Nanobody mutations at a helical site on a CopG domain protein

The site on this target, a ribbon-helix-helix CopG domain-containing protein from Geminocystaceae, posed a problem of mixed chemistry. Aliphatic and aromatic side chains lay among acids, bases and amides, so a binder had to cover nonpolar surface while accommodating polar groups that are costly to remove from water.

Target sequence: MKKKLFTPIYDENKVRFNLSIDPRLKQKLEELKAKNDISISERVEALYRQHQKIIEGIEVPQSLFLRRKGQRGVGMYSENQQVRVTCGIHITPSAKKFLELSAKQKGTDCSKLIELALKQIYD

Starting nanobody sequence: QVQLQESGGGLVQAGGSLRLSCAASEHKGVIYVTGWFRQAPGKEREFVAAILRNSGDTYYADSVKGRFTISRDNAKRTQYLQMSSLKPEDTAVYYCAAADPFAGVPEPRRWNYWGQGTQVTVSS

Modelled complex:
């Protein structure tokens, strides 16, 4: 018999959200899920529920245009293979809106913001 | 990586009091909840008390409510369990624990960080 200490107020139906992140982070999160039974969905929801200050404080690295000098095609172009994998997760509309607005305010996409935050907390 | 270290355990007579301490290593401010579990010989580890970092709200197992008080000192990164009116059935190894994220359930497997434990023995 499992007893709750308190009931989280998730008075919302969860919606699907496609998260595109570094495969190594995904593997780490799956290892944590196997160890503690806490899903990627739960960790992303917690960014809204428990870690808004971390989200607000995230500094997005300035990935300046490497080719601002206009030389593409023959010049050295450091194409780091930021290979990303897609995770289908389920989060509340409120969490999704918060993360999307936060990403817009920081000039990045939602998956990148989430990736940076999860790396800071769990990697 | 959060490291938790308990102290303050010992032998005490029934009706007595004891205060446990749990010090946490420096962390990135990501711990949402800290608390205590205990394990008596031959029994499963059970929830005792918890305190939330943000709100300071506290939660207690029914068996200790009114007798135990959890508190914290954020400056020292330390939490305390004040135990009063101790009974022989409170005899156990007491573990400091922390969780992030925390889903409001007292199941030990959903807590990410654990101390080594400190023995509390309550004599008749």
């Amino acid at each position: 018999m499992k007893k709750k200490l308190f009931t989280p107020i998730y008075d919302e139906n969860k919606v699907r959200f496609n998260l595109s992140i570094d495969p190594r982070l995904k593997q780490k999160l799956e290892e944590l899920k196997a160890k503690n039974d806490i899903s990627i969905s739960e960790r992303v929801e917690a960014l809204y529920r428990q870690h808004q200050k971390i989200i607000e404080g995230i500094e997005v690295p300035q990935s300046l245009f490497l080719r601002r000098k206009g030389q593409r095609g023959v010049g050295m172009y450091s194409e780091n293979q930021q290979v990303r994998v897609t995770c289908g997760i389920h989060i509340t509309p409120s969490a999704k809106k918060f993360l999307e607005l936060s990403a817009k305010q920081k000039g990045t996409d939602c998956s990148k913001l989430i990736e940076l935050a999860l790396k800071q907390i769990y990697d | 990586q959060v490291q938790l270290q308990e102290s303050g355990g010992g032998l005490v007579q029934a009706g007595g009091s004891l205060r446990l301490s749990c010090a946490a290593s420096e962390h990135k401010g990501v711990i949402y909840v800290t608390g205590w579990f205990r394990q008596a010989p031959g029994k499963e580890r059970e929830f005792v008390a918890a305190i939330l970092r943000n709100s300071g709200d506290t939660y207690y197992a029914d068996s200790v409510k009114g007798r135990f008080t959890i508190s914290r000192d954020n400056a020292k990164r330390t939490q305390y369990l004040q135990m009063s009116s101790l009974k022989p059935e409170d005899t156990a190894v007491y573990y400091c624990a922390a969780a992030d994220p925390f889903a409001g359930v007292p199941e030990p497997r959903r807590w990410n960080y654990w101390g080594q434990g400190t023995q509390v023995t309550v004599s008749s």

None of these binders was made or assayed; all structures and outcomes were computed. Residues were numbered sequentially along each chain, without an antibody numbering scheme. Every mutation was in the binder, and each variant was built on and compared with the working design, the best up to that point. Mutations were carried forward only where stated.

1. G104A+V105I changed CDR3, where Gly104 shared a backbone hydrogen bond with target Leu5 and Val105 lay against target Lys4. The prediction was that this variant may well bind far less tightly than the starting design. No reliable bound arrangement emerged. The added bulk may have disturbed the loop's shape, though neither mutation was isolated.

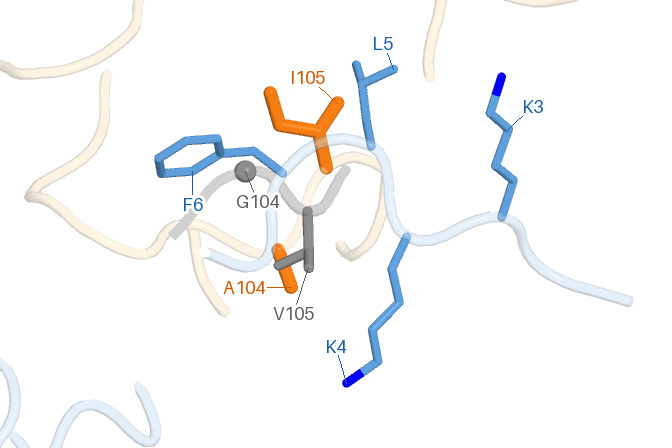
G104A+V105I beside target Lys3, Lys4, Leu5 and Phe6, with old side chains gray, new ones orange and target residues blue. Only one of the repeated predictions is pictured each time, with dashes for its possible hydrogen bonds; the description keeps to bonds found in a majority of the models.

2. D100N+P101I replaced Asp100, hydrogen-bonded to target His51, and Pro101, seated against target Ile38, Arg43, Ala46 and Tyr122. In the model, the pair probably improved binding greatly, and it entered the working design. Asn100 bonded to His51 through its backbone and met target Ile121 and Tyr122, while Ile101 covered Ile38, Arg43 and Ala46. Binder Ala103 and Arg110 also reached Ile38, although Gly104 lost its backbone bond. A neutral amide beside a larger aliphatic group plausibly suited this partly nonpolar patch.

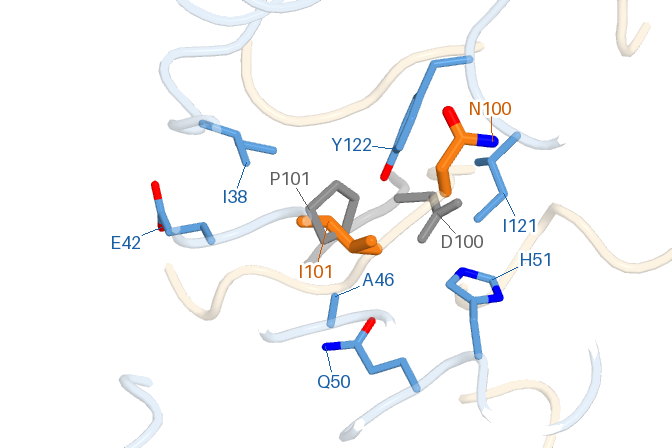
D100N+P101I with target Ile38, Ala46, His51, Ile121 and Tyr122.

3. Y32F+A103V altered Tyr32 in CDR1, which touched target Gln50, and Ala103 in CDR3, which touched target Ile38. Relative to the working design, the pair seemed to favor the modelled complex, and both mutations were kept. The new residues retained those partners, while binder Arg110 lost its bonds to target Glu42 and the Asp37 backbone. Valine may have covered Ile38 more fully, or losing the hydroxyl may have eased burial of the ring.

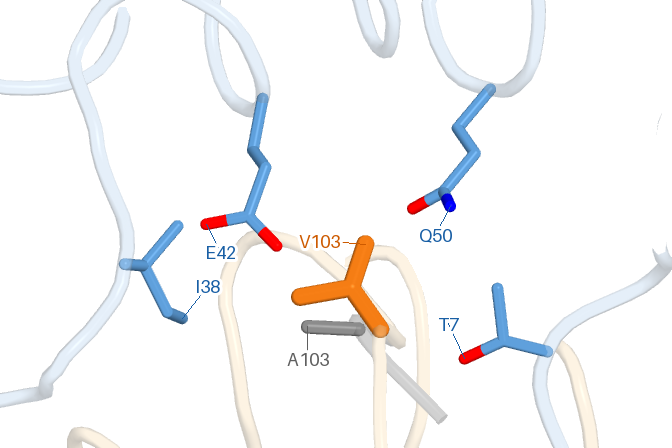
A103V with target Thr7, Ile38, Glu42 and Gln50.

4. F32I+F102W replaced Phe32, beside target Gln50, and Phe102, which rested on target Phe6 and bonded through its backbone to Gln50. On this prediction, binding would be about the same. Ile32 added target His51, Trp102 preserved the old contacts, and the neighboring backbone gained hydrogen bonds to target Phe6 and Thr7. Both positions apparently tolerated another large hydrophobic residue, unless opposing effects cancelled.

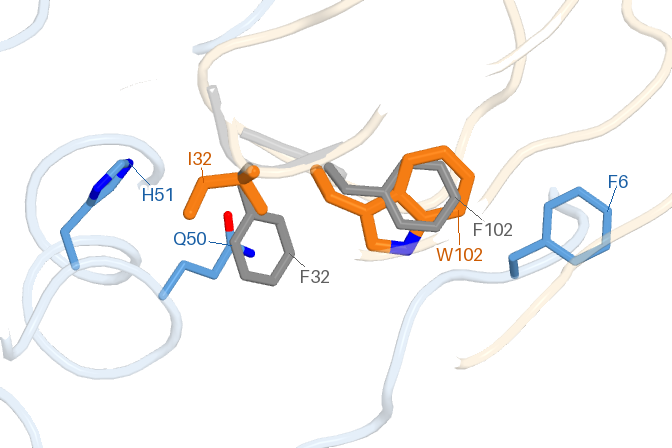
F32I+F102W with target Phe6, Gln50 and His51.

5. N100D+R109E changed Asn100, next to target His51, Ile121 and Tyr122, and Arg109, which had a backbone bond to target Asn36 and a salt bridge to Asp37. Were the pair adopted, the target would be expected to be held far more weakly. The binder could not be placed with confidence. Glu109 may have repelled Asp37, with Asp100 adding the cost of a partly buried charge.

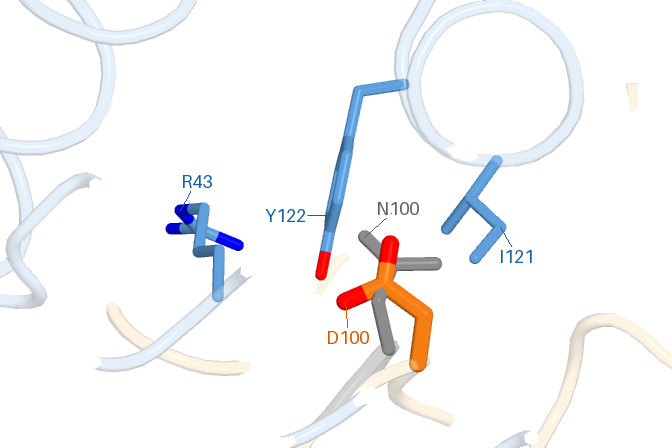
N100D with target Arg43, Ile121 and Tyr122.

6. Y59L+V103R replaced Tyr59 in CDR2, against target Phe6, and Val103, against target Ile38. With these mutations, the computed complex appeared less stable than that of the working design. Leu59 made no lasting contact. Arg103 kept Ile38 and formed a salt bridge with target Glu42, but binder Ile101 lost target Arg43. The new ion pair apparently did not repay the lost packing.

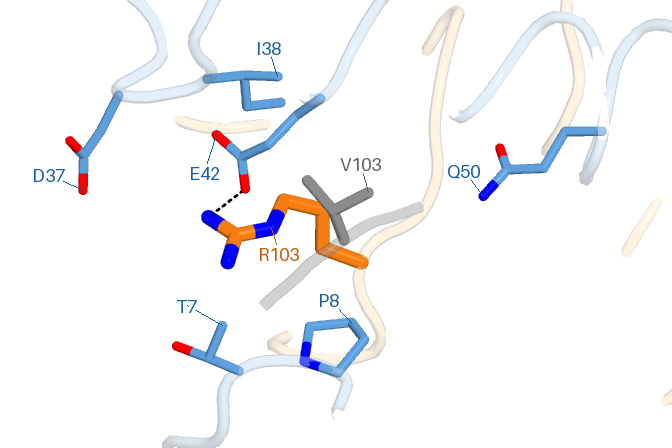
V103R with target Asp37, Ile38 and Glu42.

7. Y59E+V103W changed the same binder residues, which touched target Phe6 and Ile38 respectively. As modelled, this variant might well bind far less tightly than the working design. Glu59 met target Leu5 and Phe6, while Trp103 left Ile38 for target Pro8 and the helix from Glu42 to Gln50. The broader contact did not explain the result, although an acid against nonpolar side chains may have been costly.

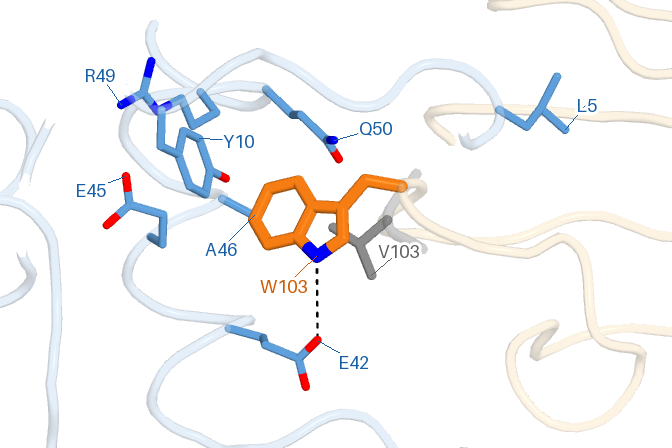
V103W with target Glu42, Glu45, Ala46, Arg49 and Gln50.

8. Y59N+N100Q altered Tyr59, on target Phe6, and Asn100, by target His51, Ile121 and Tyr122. The pair probably made little difference to predicted binding. Asn59 still touched Phe6, and Gln100 kept His51 and Tyr122 while hydrogen-bonding to the Ile121 backbone. A longer neutral amide seemed acceptable, though the approach of binder Lys65 to target Lys4 may have offset a gain.

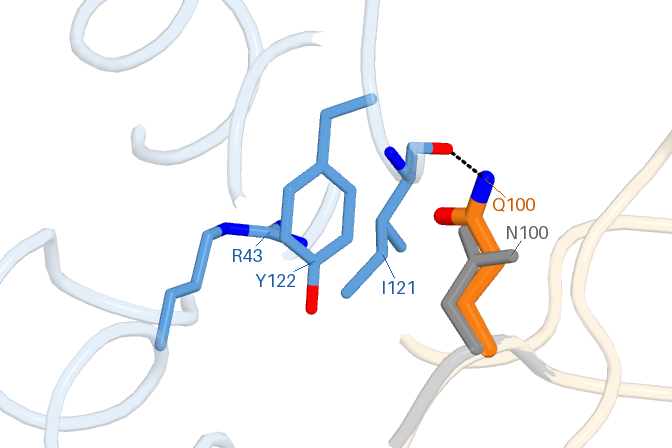
N100Q with target Arg43, Ile121 and Tyr122.

9. I101H+P106Y replaced Ile101, nestled among target Ile38, Arg43 and Ala46, and Pro106, then without a consistent partner. Compared with the working design, the pair seemed to strongly disfavor complex formation in the model. No dependable structure of the complex resulted. A polar ring may have fitted the isoleucine site poorly, and removing proline may have loosened CDR3.

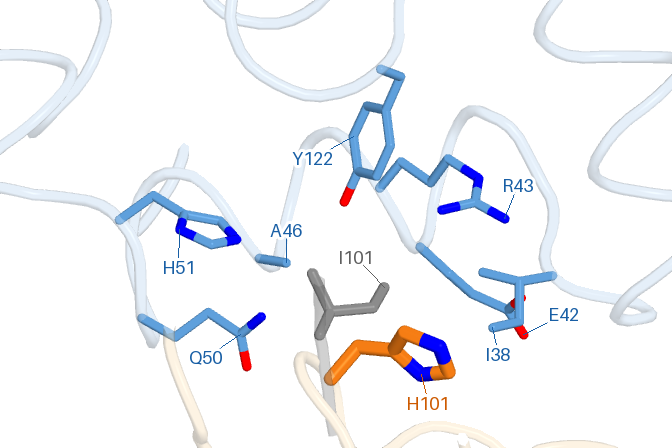
I101H with target Ile38, Arg43 and Ala46.

10. I101V+G104Y changed Ile101, on the same target patch, and Gly104, which only grazed target Phe6. On this prediction, the pair would make binding weaker. Val101 retained only target Ala46, whereas Tyr104 lay against target Phe6 and Pro8 and shared a backbone bond with Phe6. Lost reach to target Ile38 and Arg43 was a plausible cause, as was lost glycine flexibility.

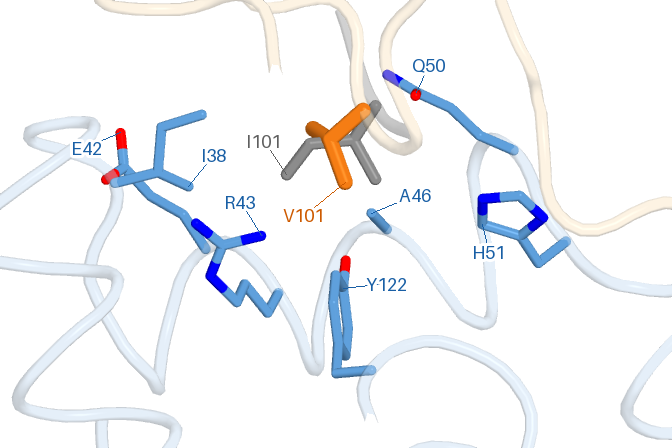
I101V with target Ile38, Arg43 and Ala46.

11. N100G+F102G removed the side chains that met target Ile121 and Tyr122, and target Phe6, respectively. Had the pair been adopted, the predicted hold on the target would have been far weaker. The bound position was left uncertain. The glycines probably both removed packing surface and made the loop harder to order.

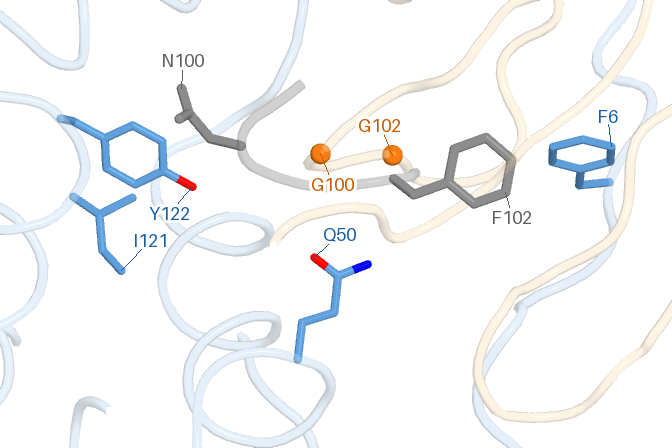
N100G+F102G with target Phe6, Gln50, Ile121 and Tyr122.

12. E107L+R109K replaced Glu107, close to target Asp37, and Arg109, which engaged target Asn36 and Asp37. Carrying these mutations, the modelled complex appeared more stable, and the variant became the working design. Leu107 had no persistent partner and Lys109 touched Asn36 without the former salt bridge, while binder Arg110 gained hydrogen bonds to the Asn36 and Asp37 backbones. Relief of repulsion between the acids may have let this segment settle.

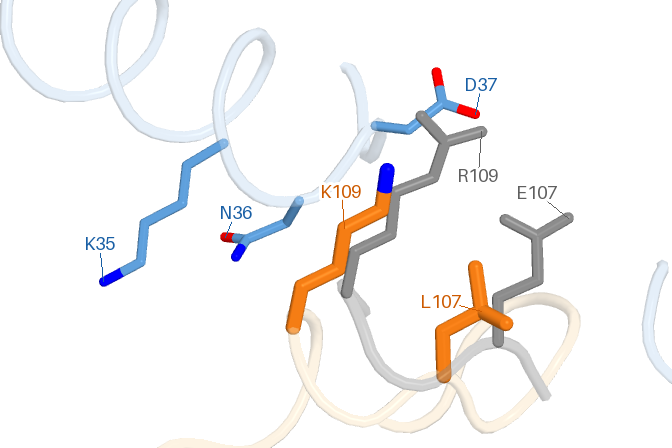
E107L+R109K with target Lys35, Asn36 and Asp37.

13. V103G+R110L changed Val103, now against target Glu42, and Arg110, which held the target's Asn36 to Ile38 stretch and paired with the Asp37 charge. By computation, this variant might well bind far less tightly than the working design. The binder shifted, with Gly103 only brushing target Phe6 and Leu110 lying on Phe6 and Ile38. Leucine could not supply arginine's polar bonds, which had probably helped fix the orientation.

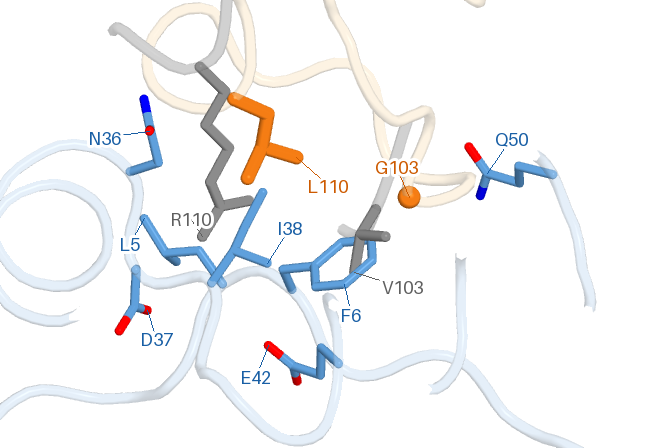
V103G+R110L with target Phe6, Asn36, Asp37, Ile38 and Glu42.

14. Y59F+I101R altered Tyr59, by now in marginal contact with target Phe6, and Ile101, against target Ile38, Arg43 and Ala46. The pair probably impaired modelled binding severely. No trustworthy placement was found. Arginine seemed the likelier cause, since it would bring a long, positive side chain near Arg43.

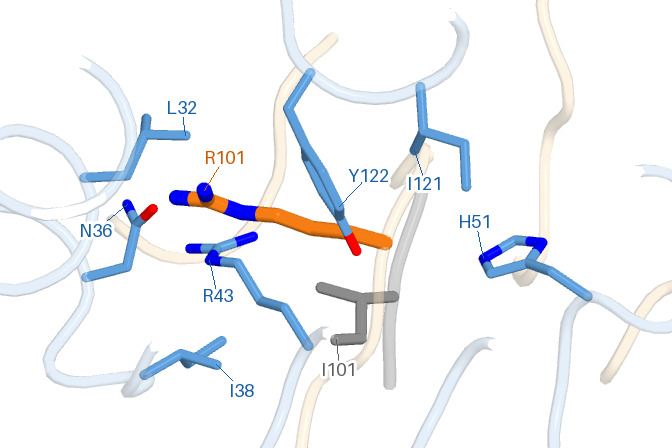
I101R, laid onto the earlier design's pose, with target Ile38, Arg43 and Tyr122.

15. T34V+N100D replaced Thr34 in CDR1, which had no regular target contact, and Asn100, by target His51, Ile121 and Tyr122. Relative to the working design, the pair seemed to disfavor the predicted complex. Val34 likewise lacked a partner. Asp100 gained a salt bridge to target Arg43 and a hydrogen bond to Tyr122 but lost Ile121. Dehydrating the carboxylate may have cost more than those bonds returned, though an indirect effect of Val34 remained possible.

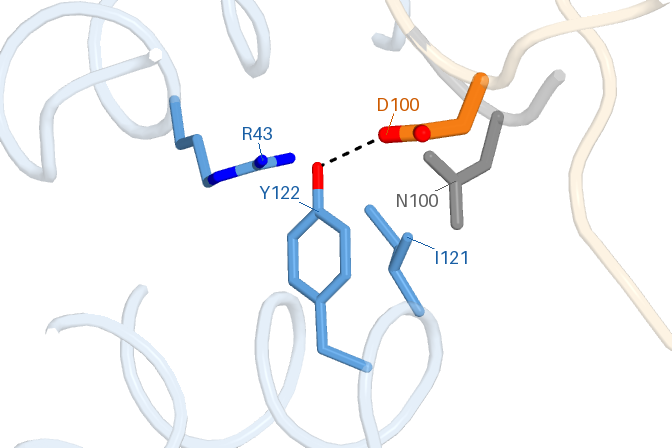
N100D with target Arg43, Ile121 and Tyr122.

16. V30A+I101S shortened Val30 in CDR1, against target Ile54 and Ile121, and Ile101, against target Ile38, Arg43 and Ala46. On this prediction, binding would be much weaker. The complex had no well-defined geometry, plausibly because both mutations withdrew nonpolar surface from target isoleucines.

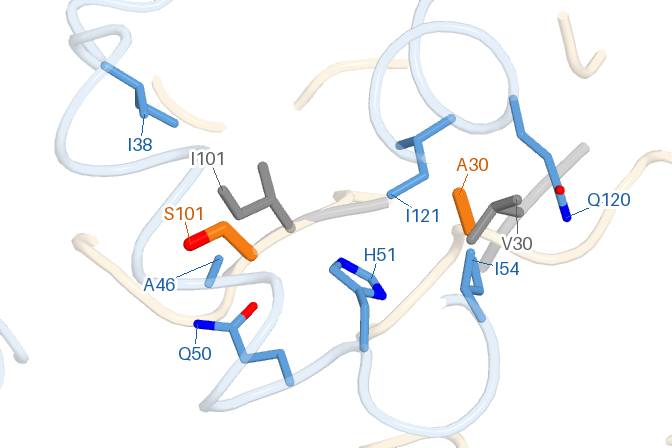
V30A+I101S with target Ile38, Ala46, Ile54 and Ile121.

17. N100D+F102L changed Asn100, by target His51, Ile121 and Tyr122, and Phe102, by target Phe6 and Gln50. Were it adopted, the target would be held more weakly, according to the model. Both positions kept their partners, but binder Val30 lost target Ile54, and binder Lys109 and Arg110 lost packing against target Asn36. The new charge or the missing ring may have unsettled the edges of the interface.

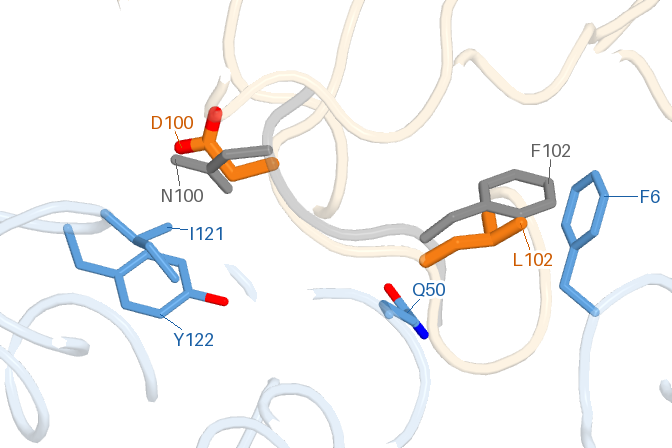
N100D+F102L with target Phe6, Gln50, Ile121 and Tyr122.

18. F102Y+P106S replaced Phe102 and Pro106, both then resting on target Phe6. With this pair, the computed complex appeared far less stable than that of the working design. Both new residues still met Phe6, but binder Val30 left target Ile54 and contacts around target Asn36 rearranged. These changes hardly explained so large an effect; hydroxyls near Phe6 or a looser loop may have contributed.

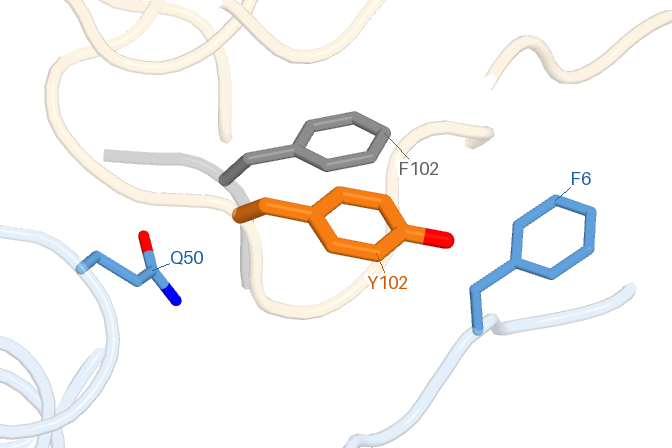
F102Y with target Phe6 and Gln50.

The best design overall was variant 12, which carried Y32F+D100N+P101I+A103V+E107L+R109K. It was predicted to bind far better than the starting nanobody, and its interface was modelled with confidence.

Final sequence: QVQLQESGGGLVQAGGSLRLSCAASEHKGVIFVTGWFRQAPGKEREFVAAILRNSGDTYYADSVKGRFTISRDNAKRTQYLQMSSLKPEDTAVYYCAAANIFVGVPLPKRWNYWGQGTQVTVSS

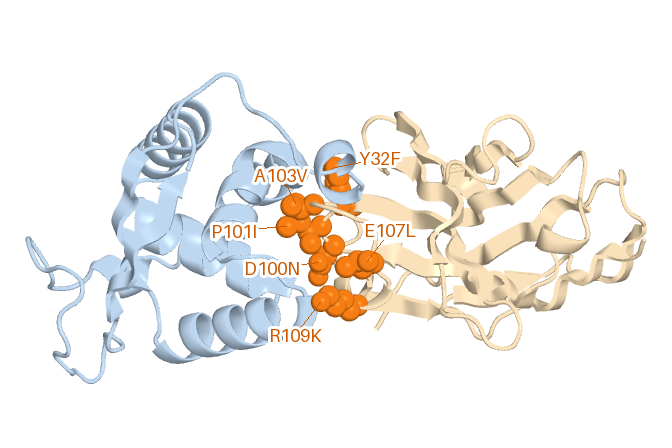
The whole final complex, with the target pale blue, the binder pale orange and side chains that differ from the start as orange spheres.

The predictions favored an interface carried by CDR3, although paired mutations left each individual preference an inference. At its center were a neutral amide at binder position 100 against target Ile121 and Tyr122, isoleucine at 101 against target Ile38, Arg43 and Ala46, phenylalanine or perhaps tryptophan at 102 on target Phe6, and a compact valine at 103. Around them, binder Val30, Phe32 and Pro106 supplied nonpolar packing, and binder Arg110 bonded to target Asn36 and Asp37. The predictions argued against acids at binder positions 100, 107 and 109, smaller or polar residues at 101, bulky ones at 103, and glycine in place of contacting side chains. Extra salt bridges or broader contact did not by themselves make a better predicted binder.